The target is a DUF4827 domain-containing protein from Prevotellaceae.

Target sequence: MAILGCLVSFTSCNDYETYGEKKDKERAAIRNFIAEQGINVISEADFHAQGDMTDTAKNEYVYLNNDGVYMQIVHKGYGTPVQNNERVTLLMRFFEMCIMDSTQVYNDTDPYDPDYMVVQRTGTSYSAYFLSGSLMYSTYGTSSVAAGLLSPLPYINVGREDDETGHIAQVKLIVPHSKGHTTASSYVYPYYYEISYQRTY

Starting minibinder: SLLARLIRKLKQAIRNFIKAVKKYRKARKKHRKSGGASEKKKKKNASNEDPAGVIVRATLVQALYLFRRVVRAAAAQ

Folding the sequences together gives this model.
């Protein structure tokens, strides 16, 4: 929440970069962010050995190899995971920051004005879209949900507001361009997220 | 207070939008100076475009969102 950085201009004198050069810059930006935030990266093996949890006191993030996403589970949440063959609308509250330029988009103010994300699970596959009126939709001009925002779903419990007896599911993510929204993929930009998920009625 | 916090966030979002517009104007001046051949090469490699326009949209949408929140918070007082 204290990530109120100054905007940093990336308008360099280099008028042309290859995709490989952009990926190198992304990798370096993620490495620097991890160091600056004091993030303790753990392997998927260690994550699973710890019962699919990260230790917030140690600032642990698991690196999900297939996704290329770094994830901290701040709260696993109450309720149940999204079930196989389930179609559900989730309330999503977020803080998003571009790691390259510190541009921030967020709807996690108090009082909350959440985004609505329709999720469909089939086996181990998740698909999703934002309903119109969502801040993500307004910001990026599409209902598409960045694949990295779905990476936490196998590991968290989502509950209904009426059934709340504990903390709602909350994660922190570092999402590479390949799992980001269309703007991220176009510019090869990594994004940092703080996200909560709840079921609708 | 909630209203005071939202006003501070809105003021910062407006400053960020103004900075983004200035960067956008500078980037367009640079493209105009580069000439036609340079512009065609940049179009061929669409991923090399300056993200200044994306920043303008994001900062504008954020500012409008916060303005709406400020109005709601003020009306509740």
């Amino acid at each position: 929440m204290a990530i109120l950085g100054c905007l940093v201009s990336f308008t360099s004198c280099n008028d042309y970069e290859t995709y490989g050069e952009k990926k190198d810059k992304e990798r370096a930006a993620i490495r620097n962010f991890i160091a600056e935030q004091g993030i303790n990266v753990i392997s998927e093996a260690d994550f699973h050995a710890q019962g699919d949890m990260t230790d917030t006191a140690k600032n642990e993030y698991v690196y999900l190899n297939n996704d290329g996403v770094y994830m901290q589970i701040v709260h696993k949440g109450y309720g149940t995971p999204v079930q196989n063959n389930e179609r559900v609308t989730l309330l999503m509250r977020f803080f998003e920051m571009c790691i390259m330029d510190s541009t921030q988009v967020y709807n996690d103010t108090d009082p909350y004005d959440p985004d609505y994300m329709v999720v469909q699970r089939t086996g181990t596959s998740y698909s999703a879209y934002f309903l119109s009126g969502s801040l993500m939709y307004s910001t990026y001009g599409t209902s598409s949900v960045a694949a990295g925002l779905l990476s936490p779903l196998p590991y968290i419990n989502v509950g209904r507001e009426d059934d709340e007896t504990g903390h709602i599911a909350q994660v922190k993510l570092i999402v590479p361009h390949s799992k980001g929204h269309t703007t991220a993929s176009s510019y090869v930009y990594p994004y940092y997220y703080e996200i909560s998920y709840q079921r609708t009625y | 207070s909630l209203l005071a916090r939202l006003i501070r966030k809105l003021k910062q979002a407006i400053r960020n939008f103004i900075k983004a517009v200035k960067k956008y104007r500078k980037a367009r001046k640079k493209h105009r100076k580069s000439g036609g051949a340079s512009e065609k090469k940049k179009k061929k490699n669409a991923s090399n475009e300056d993200p200044a326009g994306v920043i303008v949209r994001a900062t504008l949408v954020q500012a409008l969102y916060l303005f709406r929140r400020v109005v709601r918070a003020a009306a509740a007082q």

All structures and binding effects described here are computed rather than measured.

Is binding preserved when the binder takes two edits, asparagine 48 to tryptophan and arginine 69 to tryptophan?

Prediction: No, it is greatly reduced. In the starting design, Asn48 hydrogen-bonds to the target's Lys22 and Glu17 backbone, while Arg69 grazes target Asp113 and its neighbours. The variant cannot be placed reliably. Bulky rings may suit these polar surroundings poorly, and the starting design remains the running best.

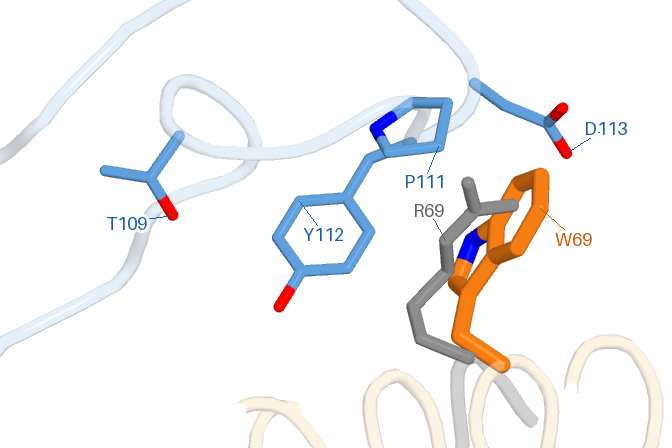
Arginine 69 to tryptophan near target Tyr112 and Asp113, with the old side chain gray, the new one orange and target residues blue. In every panel, a dashed line is a polar contact in that particular model; the text follows the consensus of the predictions, so the two can differ.

Does binding survive alanine 58 to leucine and tyrosine 65 to histidine intact?

Prediction: No, it weakens sharply. Binder Ala58 only brushes the target, but Tyr65 rests against target Asn107, Asp113 and Leu135 and hydrogen-bonds to the Asn107 backbone. No dependable complex emerges. Histidine may be too short to replace tyrosine, though leucine could share the blame.

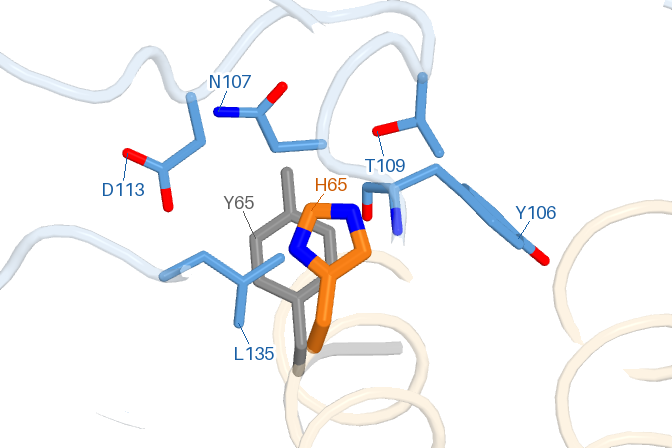
Tyrosine 65 to histidine, overlaid on the earlier pose near target Asn107, Asp113 and Leu135.

How do lysine 41 to valine and lysine 42 to methionine rate as edits to the binder?

Prediction: Very harmful, most likely. Neither lysine has a lasting contact with the target, yet the variant has no trustworthy binding position. The contacts do not explain this result.

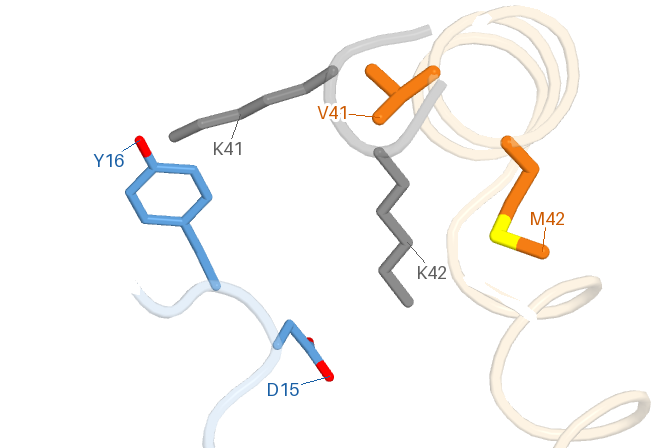
Lysine 41 to valine and lysine 42 to methionine, overlaid on the earlier pose near target Asp15 and Tyr16.

Suppose tyrosine 65 to glutamine and arginine 69 to glutamine were introduced. What would happen to binding?

Prediction: It would probably weaken a great deal. Glutamine can form hydrogen bonds, but it lacks both the ring that binder Tyr65 sets against target Leu135 and the positive charge that Arg69 holds near target Asp113. Either loss might be why the modelled complex becomes uncertain.

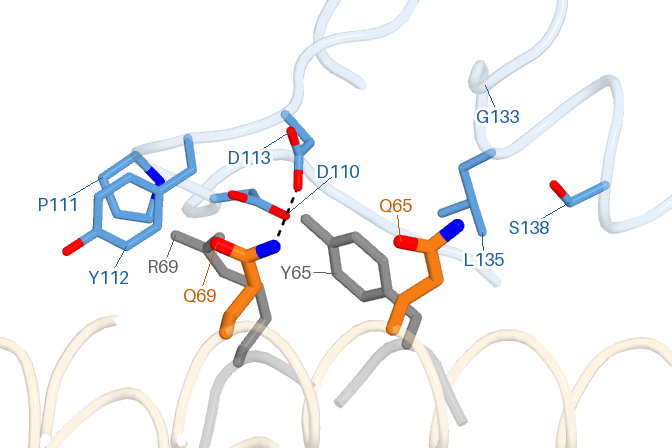
Tyrosine 65 to glutamine and arginine 69 to glutamine near target Asp113 and Leu135.

In which direction do arginine 5 to phenylalanine and alanine 58 to lysine shift affinity?

Prediction: Upward, and by a lot. Arg5, in the binder's first helix, had no stable contact, whereas Phe5 leans on target Thr109. In the second helix, Lys58 reaches much farther than alanine, hydrogen-bonding to target Thr103 and Tyr191 and lying against Val105 and Tyr140. Its carbon chain and polar tip plausibly suit this mixture of nonpolar surface and hydroxyl groups. Binder Ile55 also meets target Thr103, while Pro51 loses target Tyr189. The edits share the credit, and both are carried into the new running best.

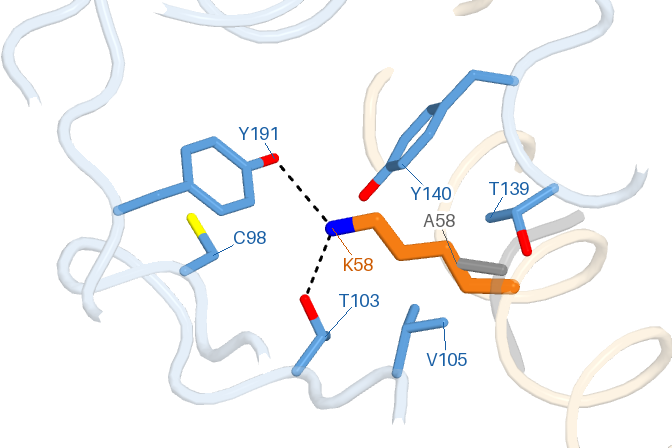
Alanine 58 to lysine among target Thr103, Val105, Tyr140 and Tyr191.

What do valine 61 to leucine and arginine 68 to asparagine do to binding?

Prediction: They weaken it severely. In the running best, Val61 nestles against target Ser138 and Thr139, and Arg68 forms a salt bridge with target Asp113. The variant finds no convincing placement. Leucine may crowd a snug site, and neutral asparagine cannot keep the charge pair.

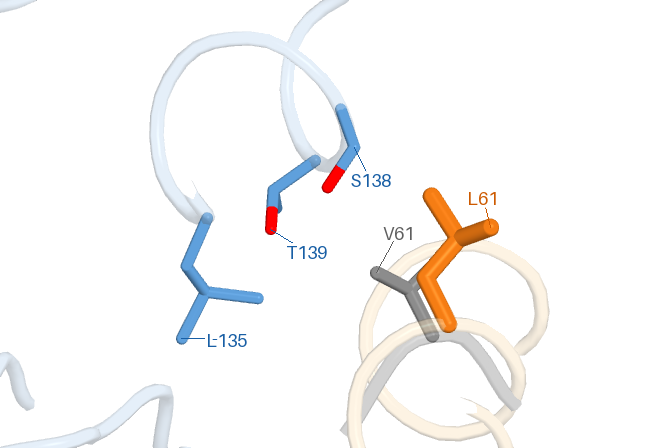
Valine 61 to leucine beside target Leu135, Ser138 and Thr139.

Is binding preserved in the variant with valine 54 to proline and lysine 58 to alanine?

Prediction: No, it is reduced. Pro54 still touches target Tyr187, as valine did, but Ala58 gives up lysine's hydrogen bonds and only skims the surface. Binder Ile55 loses target Thr103 and Tyr65 loses its bond to target Asn107, although Pro51 regains target Tyr189. This fits a useful role for Lys58, but proline may also strain the helix.

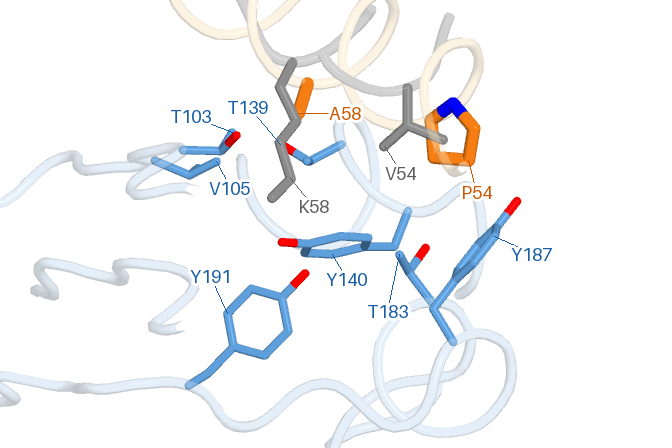
Lysine 58 to alanine and valine 54 to proline near target Thr103, Tyr187 and Tyr191.

Does binding come through glutamate 49 to aspartate and tyrosine 65 to aspartate intact?

Prediction: No, it weakens drastically. Binder Glu49 has only a glancing contact with target Tyr187, while Tyr65 hydrogen-bonds to the backbone of target Asn107 and Asp113. The variant's position is unresolved. Asp65 would remove the ring and put a negative charge near target Asp113, which seems the likelier cause.

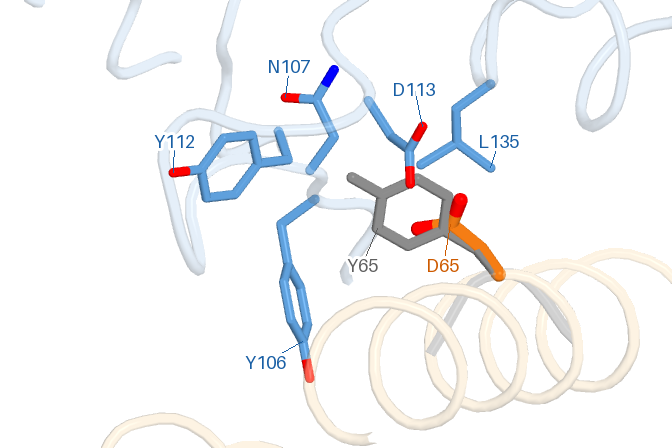
Tyrosine 65 to aspartate, overlaid on the earlier pose near target Asn107, Asp113 and Leu135.

How should aspartate 50 to asparagine and arginine 69 to alanine be rated?

Prediction: Neutral, most likely. Binder position 50 goes from no regular contact to brushing target Tyr187. Ala69 forfeits arginine's salt bridges with target Asp110 and Asp113 but touches Asp110. Binder Leu6 and Tyr65 also engage that aspartate as Leu2 lets go, which may compensate. Neither edit is kept.

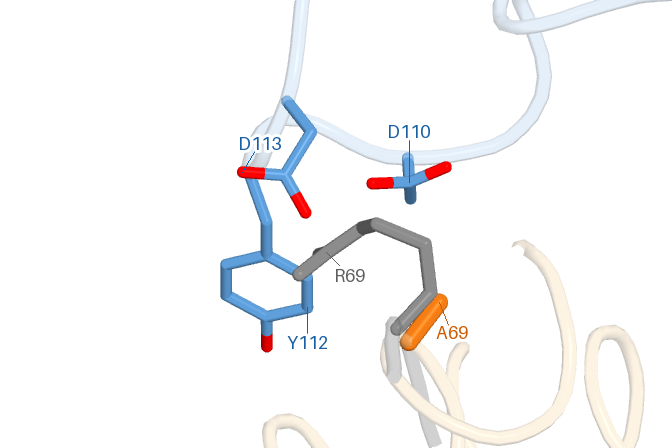
Arginine 69 to alanine near target Asp110, Tyr112 and Asp113.

Suppose the binder received lysine 40 to serine and proline 51 to tyrosine. What would happen to binding?

Prediction: It would likely improve. Lys40 had no persistent contact, whereas Ser40 hydrogen-bonds to the backbone of target Tyr16, and binder Lys44 settles against target Asp15 and Tyr16. Pro51 simply rested on target Tyr187. Tyr51 lies against both Tyr187 and Tyr189, hydrogen-bonds to target Asp101, and bonds to Tyr187 through its backbone. A ring tipped with a hydroxyl seems well suited to this aromatic patch with an acidic edge. Binder Val54 loses target Tyr187 and Lys58 loses target Tyr140 and Tyr191, but this design becomes the running best.

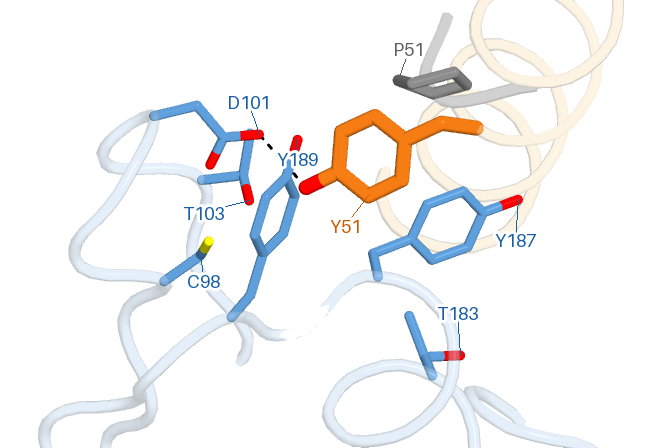
Proline 51 to tyrosine beside target Asp101, Tyr187 and Tyr189.

Which way do tyrosine 51 to histidine and lysine 58 to leucine move affinity?

Prediction: Downward, steeply. His51 keeps all of tyrosine's contacts. Leu58 touches target Thr139 and Tyr140 but loses Val105 and cannot hydrogen-bond to Thr103. Binder Arg69 also loses its salt bridge to target Asp113. The contacts point toward position 58, though that edit is not tested alone.

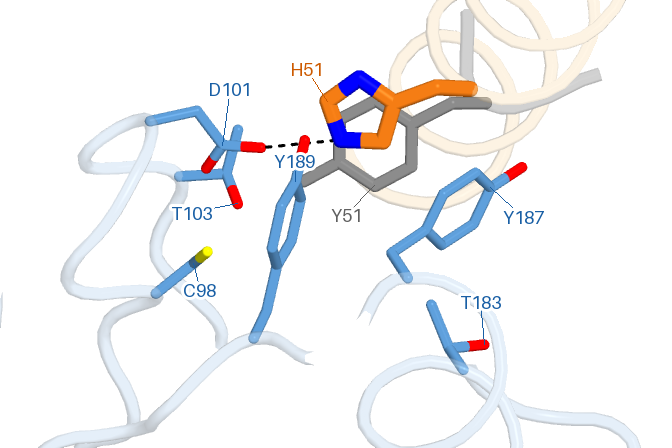
Tyrosine 51 to histidine beside target Asp101, Tyr187 and Tyr189.

What do leucine 6 to histidine and arginine 57 to proline do to binding?

Prediction: They weaken it greatly. Binder Leu6 sits against target Thr109, and Arg57 hydrogen-bonds to the backbone of target Ser138 and Thr139. No reliable arrangement is found for the variant. Proline cannot donate those bonds and may kink the main binding helix, while histidine makes a nonpolar contact more polar.

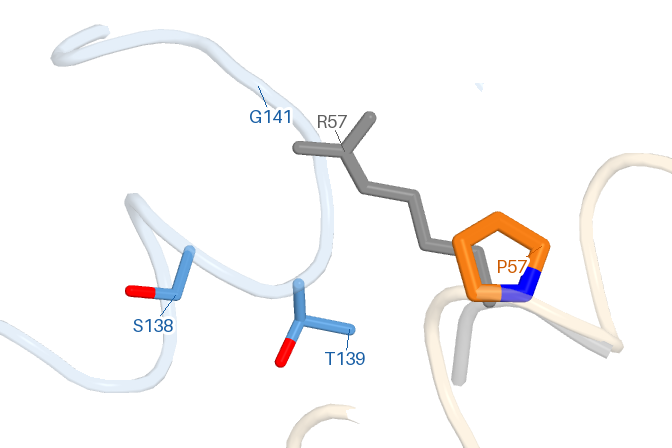
Arginine 57 to proline, overlaid on the earlier pose near target Ser138 and Thr139.

Is binding preserved with lysine 41 to glutamate and tyrosine 65 to serine?

Prediction: No, it is much reduced. Binder Lys41 only grazed target Asn14 and Asp15, whereas Tyr65 was well seated against target Asn107, Asp113 and Leu135. Neither replacement holds a contact, the binder shifts, and its Arg69 loses the salt bridge to Asp113. Serine is probably too small to stand in for the ring.

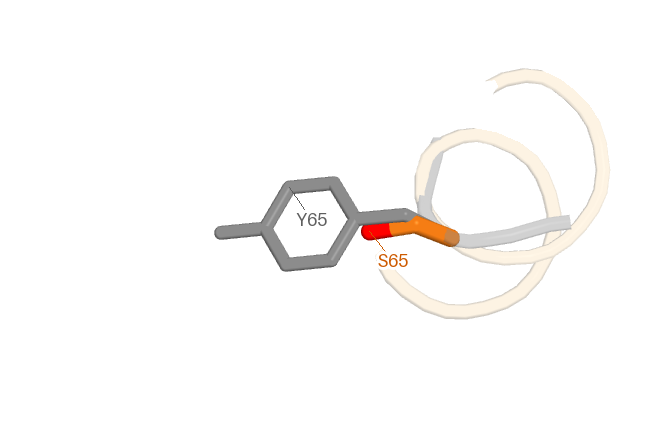
Tyrosine 65 to serine, with the old binder overlaid on the new pose and no target residue close enough to draw.

Does binding survive aspartate 50 to leucine and arginine 69 to isoleucine intact?

Prediction: No, it falls heavily. Binder Asp50 scarcely reaches target Tyr187, while Arg69 lies against target Tyr112 and pairs with Asp113. The variant cannot be positioned with any certainty. Since a design with Ala69 held steady, lost charge alone is an unlikely explanation, and greasy bulk at either position may matter.

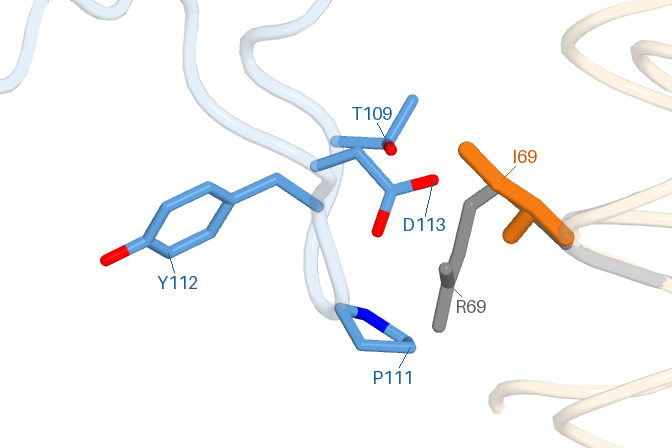
Arginine 69 to isoleucine, overlaid on the earlier pose near target Tyr112 and Asp113.

How do serine 40 to lysine and tyrosine 51 to lysine rate as modifications?

Prediction: Probably neutral. Binder Lys40 touches target Tyr16 without serine's hydrogen bonds. Lys51 loses target Asp101 but lies along Tyr187 and Tyr189, hydrogen-bonding to the latter. Binder Val54 regains target Tyr187, and Lys58 trades target Thr139 for Tyr140 and Tyr191. Apparently neither Ser40 nor a ring at 51 is essential, but the running best stays unchanged.

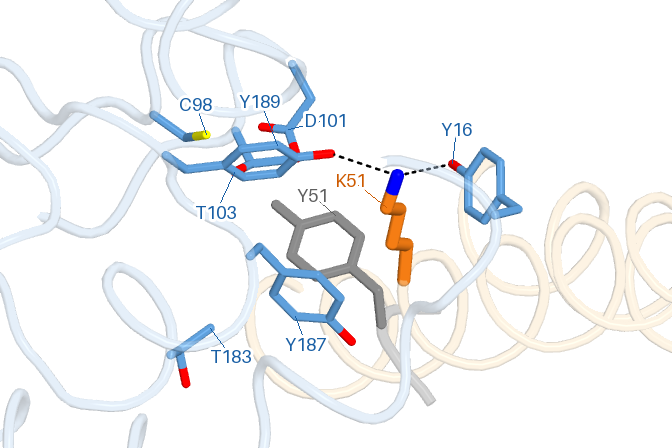
Tyrosine 51 to lysine near target Asp101, Tyr187 and Tyr189.

Suppose lysine 44 to arginine and arginine 69 to glycine were introduced. How would binding respond?

Prediction: It would probably weaken. Binder Lys44 lay against target Asn14, Asp15 and Tyr16, but Arg44 keeps no regular contact. Gly69 gives up target Tyr112 and Asp113 and just brushes Ser102. The binder moves, and its Ser40 loses the bond to target Tyr16. Disturbing both ends of the binding helix may loosen its seating.

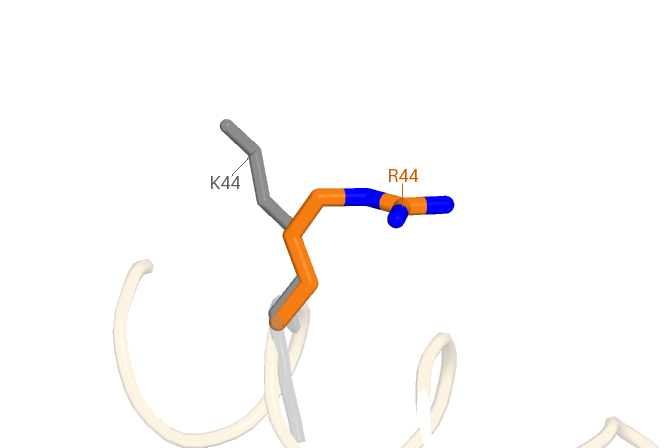
Lysine 44 to arginine, with the old binder overlaid on the new pose and no target residue near enough to show.

In which direction do tyrosine 51 to arginine and arginine 69 to tyrosine shift affinity?

Prediction: Far downward. The swap removes the binder's ring from target Tyr187 and Tyr189 and its salt bridge from target Asp113, and no credible complex results. With lysine tolerated at 51, a bulky ring at 69 is the more suspect edit, though this remains an inference.

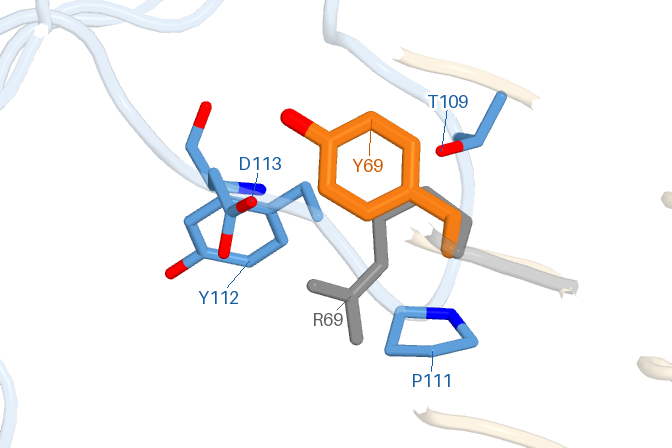
Arginine 69 to tyrosine, overlaid on the earlier pose near target Tyr112 and Asp113.

What do tyrosine 51 to glutamate and glutamine 62 to arginine do to binding?

Prediction: They weaken it substantially. Binder Glu51 keeps none of tyrosine's contacts, perhaps because target Asp101 repels it. Gln62 touched target Tyr106 and hydrogen-bonded to its backbone. In a different binding orientation, Arg62 instead meets target Phe95 and forms salt bridges with Asp108 and Glu194. These evidently do not make up for the original interface.

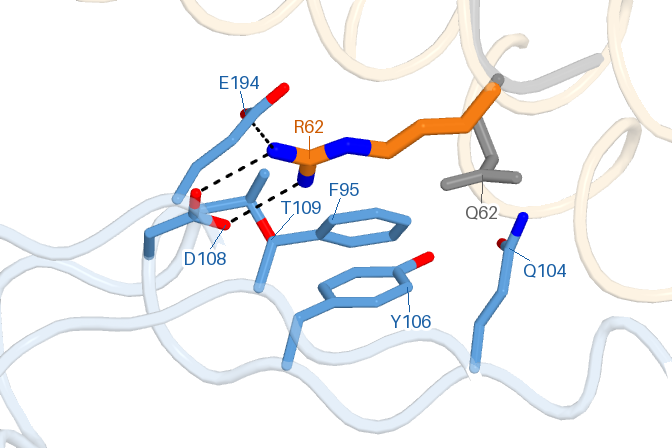
Glutamine 62 to arginine near target Phe95, Asp108 and Glu194, with the old binder overlaid on the new pose.

The best design overall carries arginine 5 to phenylalanine, lysine 40 to serine, proline 51 to tyrosine and alanine 58 to lysine. It is predicted to bind far better than the starting design, with a confidently modelled interface.

Final sequence: SLLAFLIRKLKQAIRNFIKAVKKYRKARKKHRKSGGASESKKKKNASNEDYAGVIVRKTLVQALYLFRRVVRAAAAQ

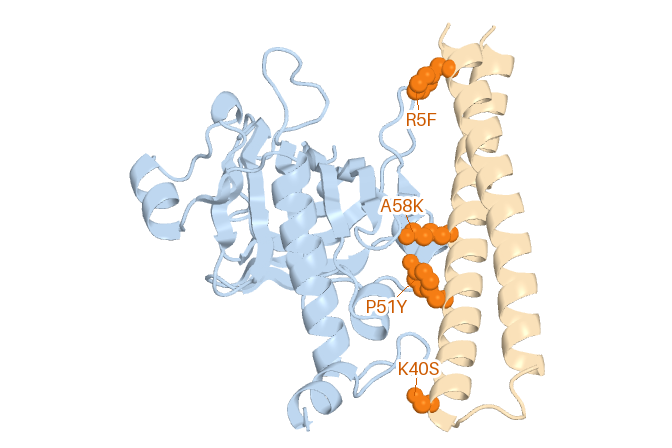
The final complex, with the target pale blue, the binder pale orange and the side chains that differ from the start as orange spheres.

Against this target, the predictions favor a long helix whose side chains combine nonpolar contact with hydrogen bonding, though paired edits leave each position's share uncertain. On the binder, they favor lysine at 58, reaching target Thr103 and Val105, and tyrosine or lysine at 51, against target Tyr187 and Tyr189. Tyrosine belongs at 65, by target Asn107, Asp113 and Leu135, since every design replacing it fares much worse.

Binder Arg57 and Gln62 supply hydrogen bonds to the target's backbone, and compact Val61 fits against target Ser138 and Thr139. Ser40 and Lys44 meet the target around Tyr16, while Leu2 and Leu6 add nonpolar contacts from the first helix. Position 69 accepts arginine or alanine near the target's acidic loop. The predictions argue against bulky hydrophobic residues there, acids at 51 or 65, leucine at 58, and prolines at 54 or 57 in the binding helix.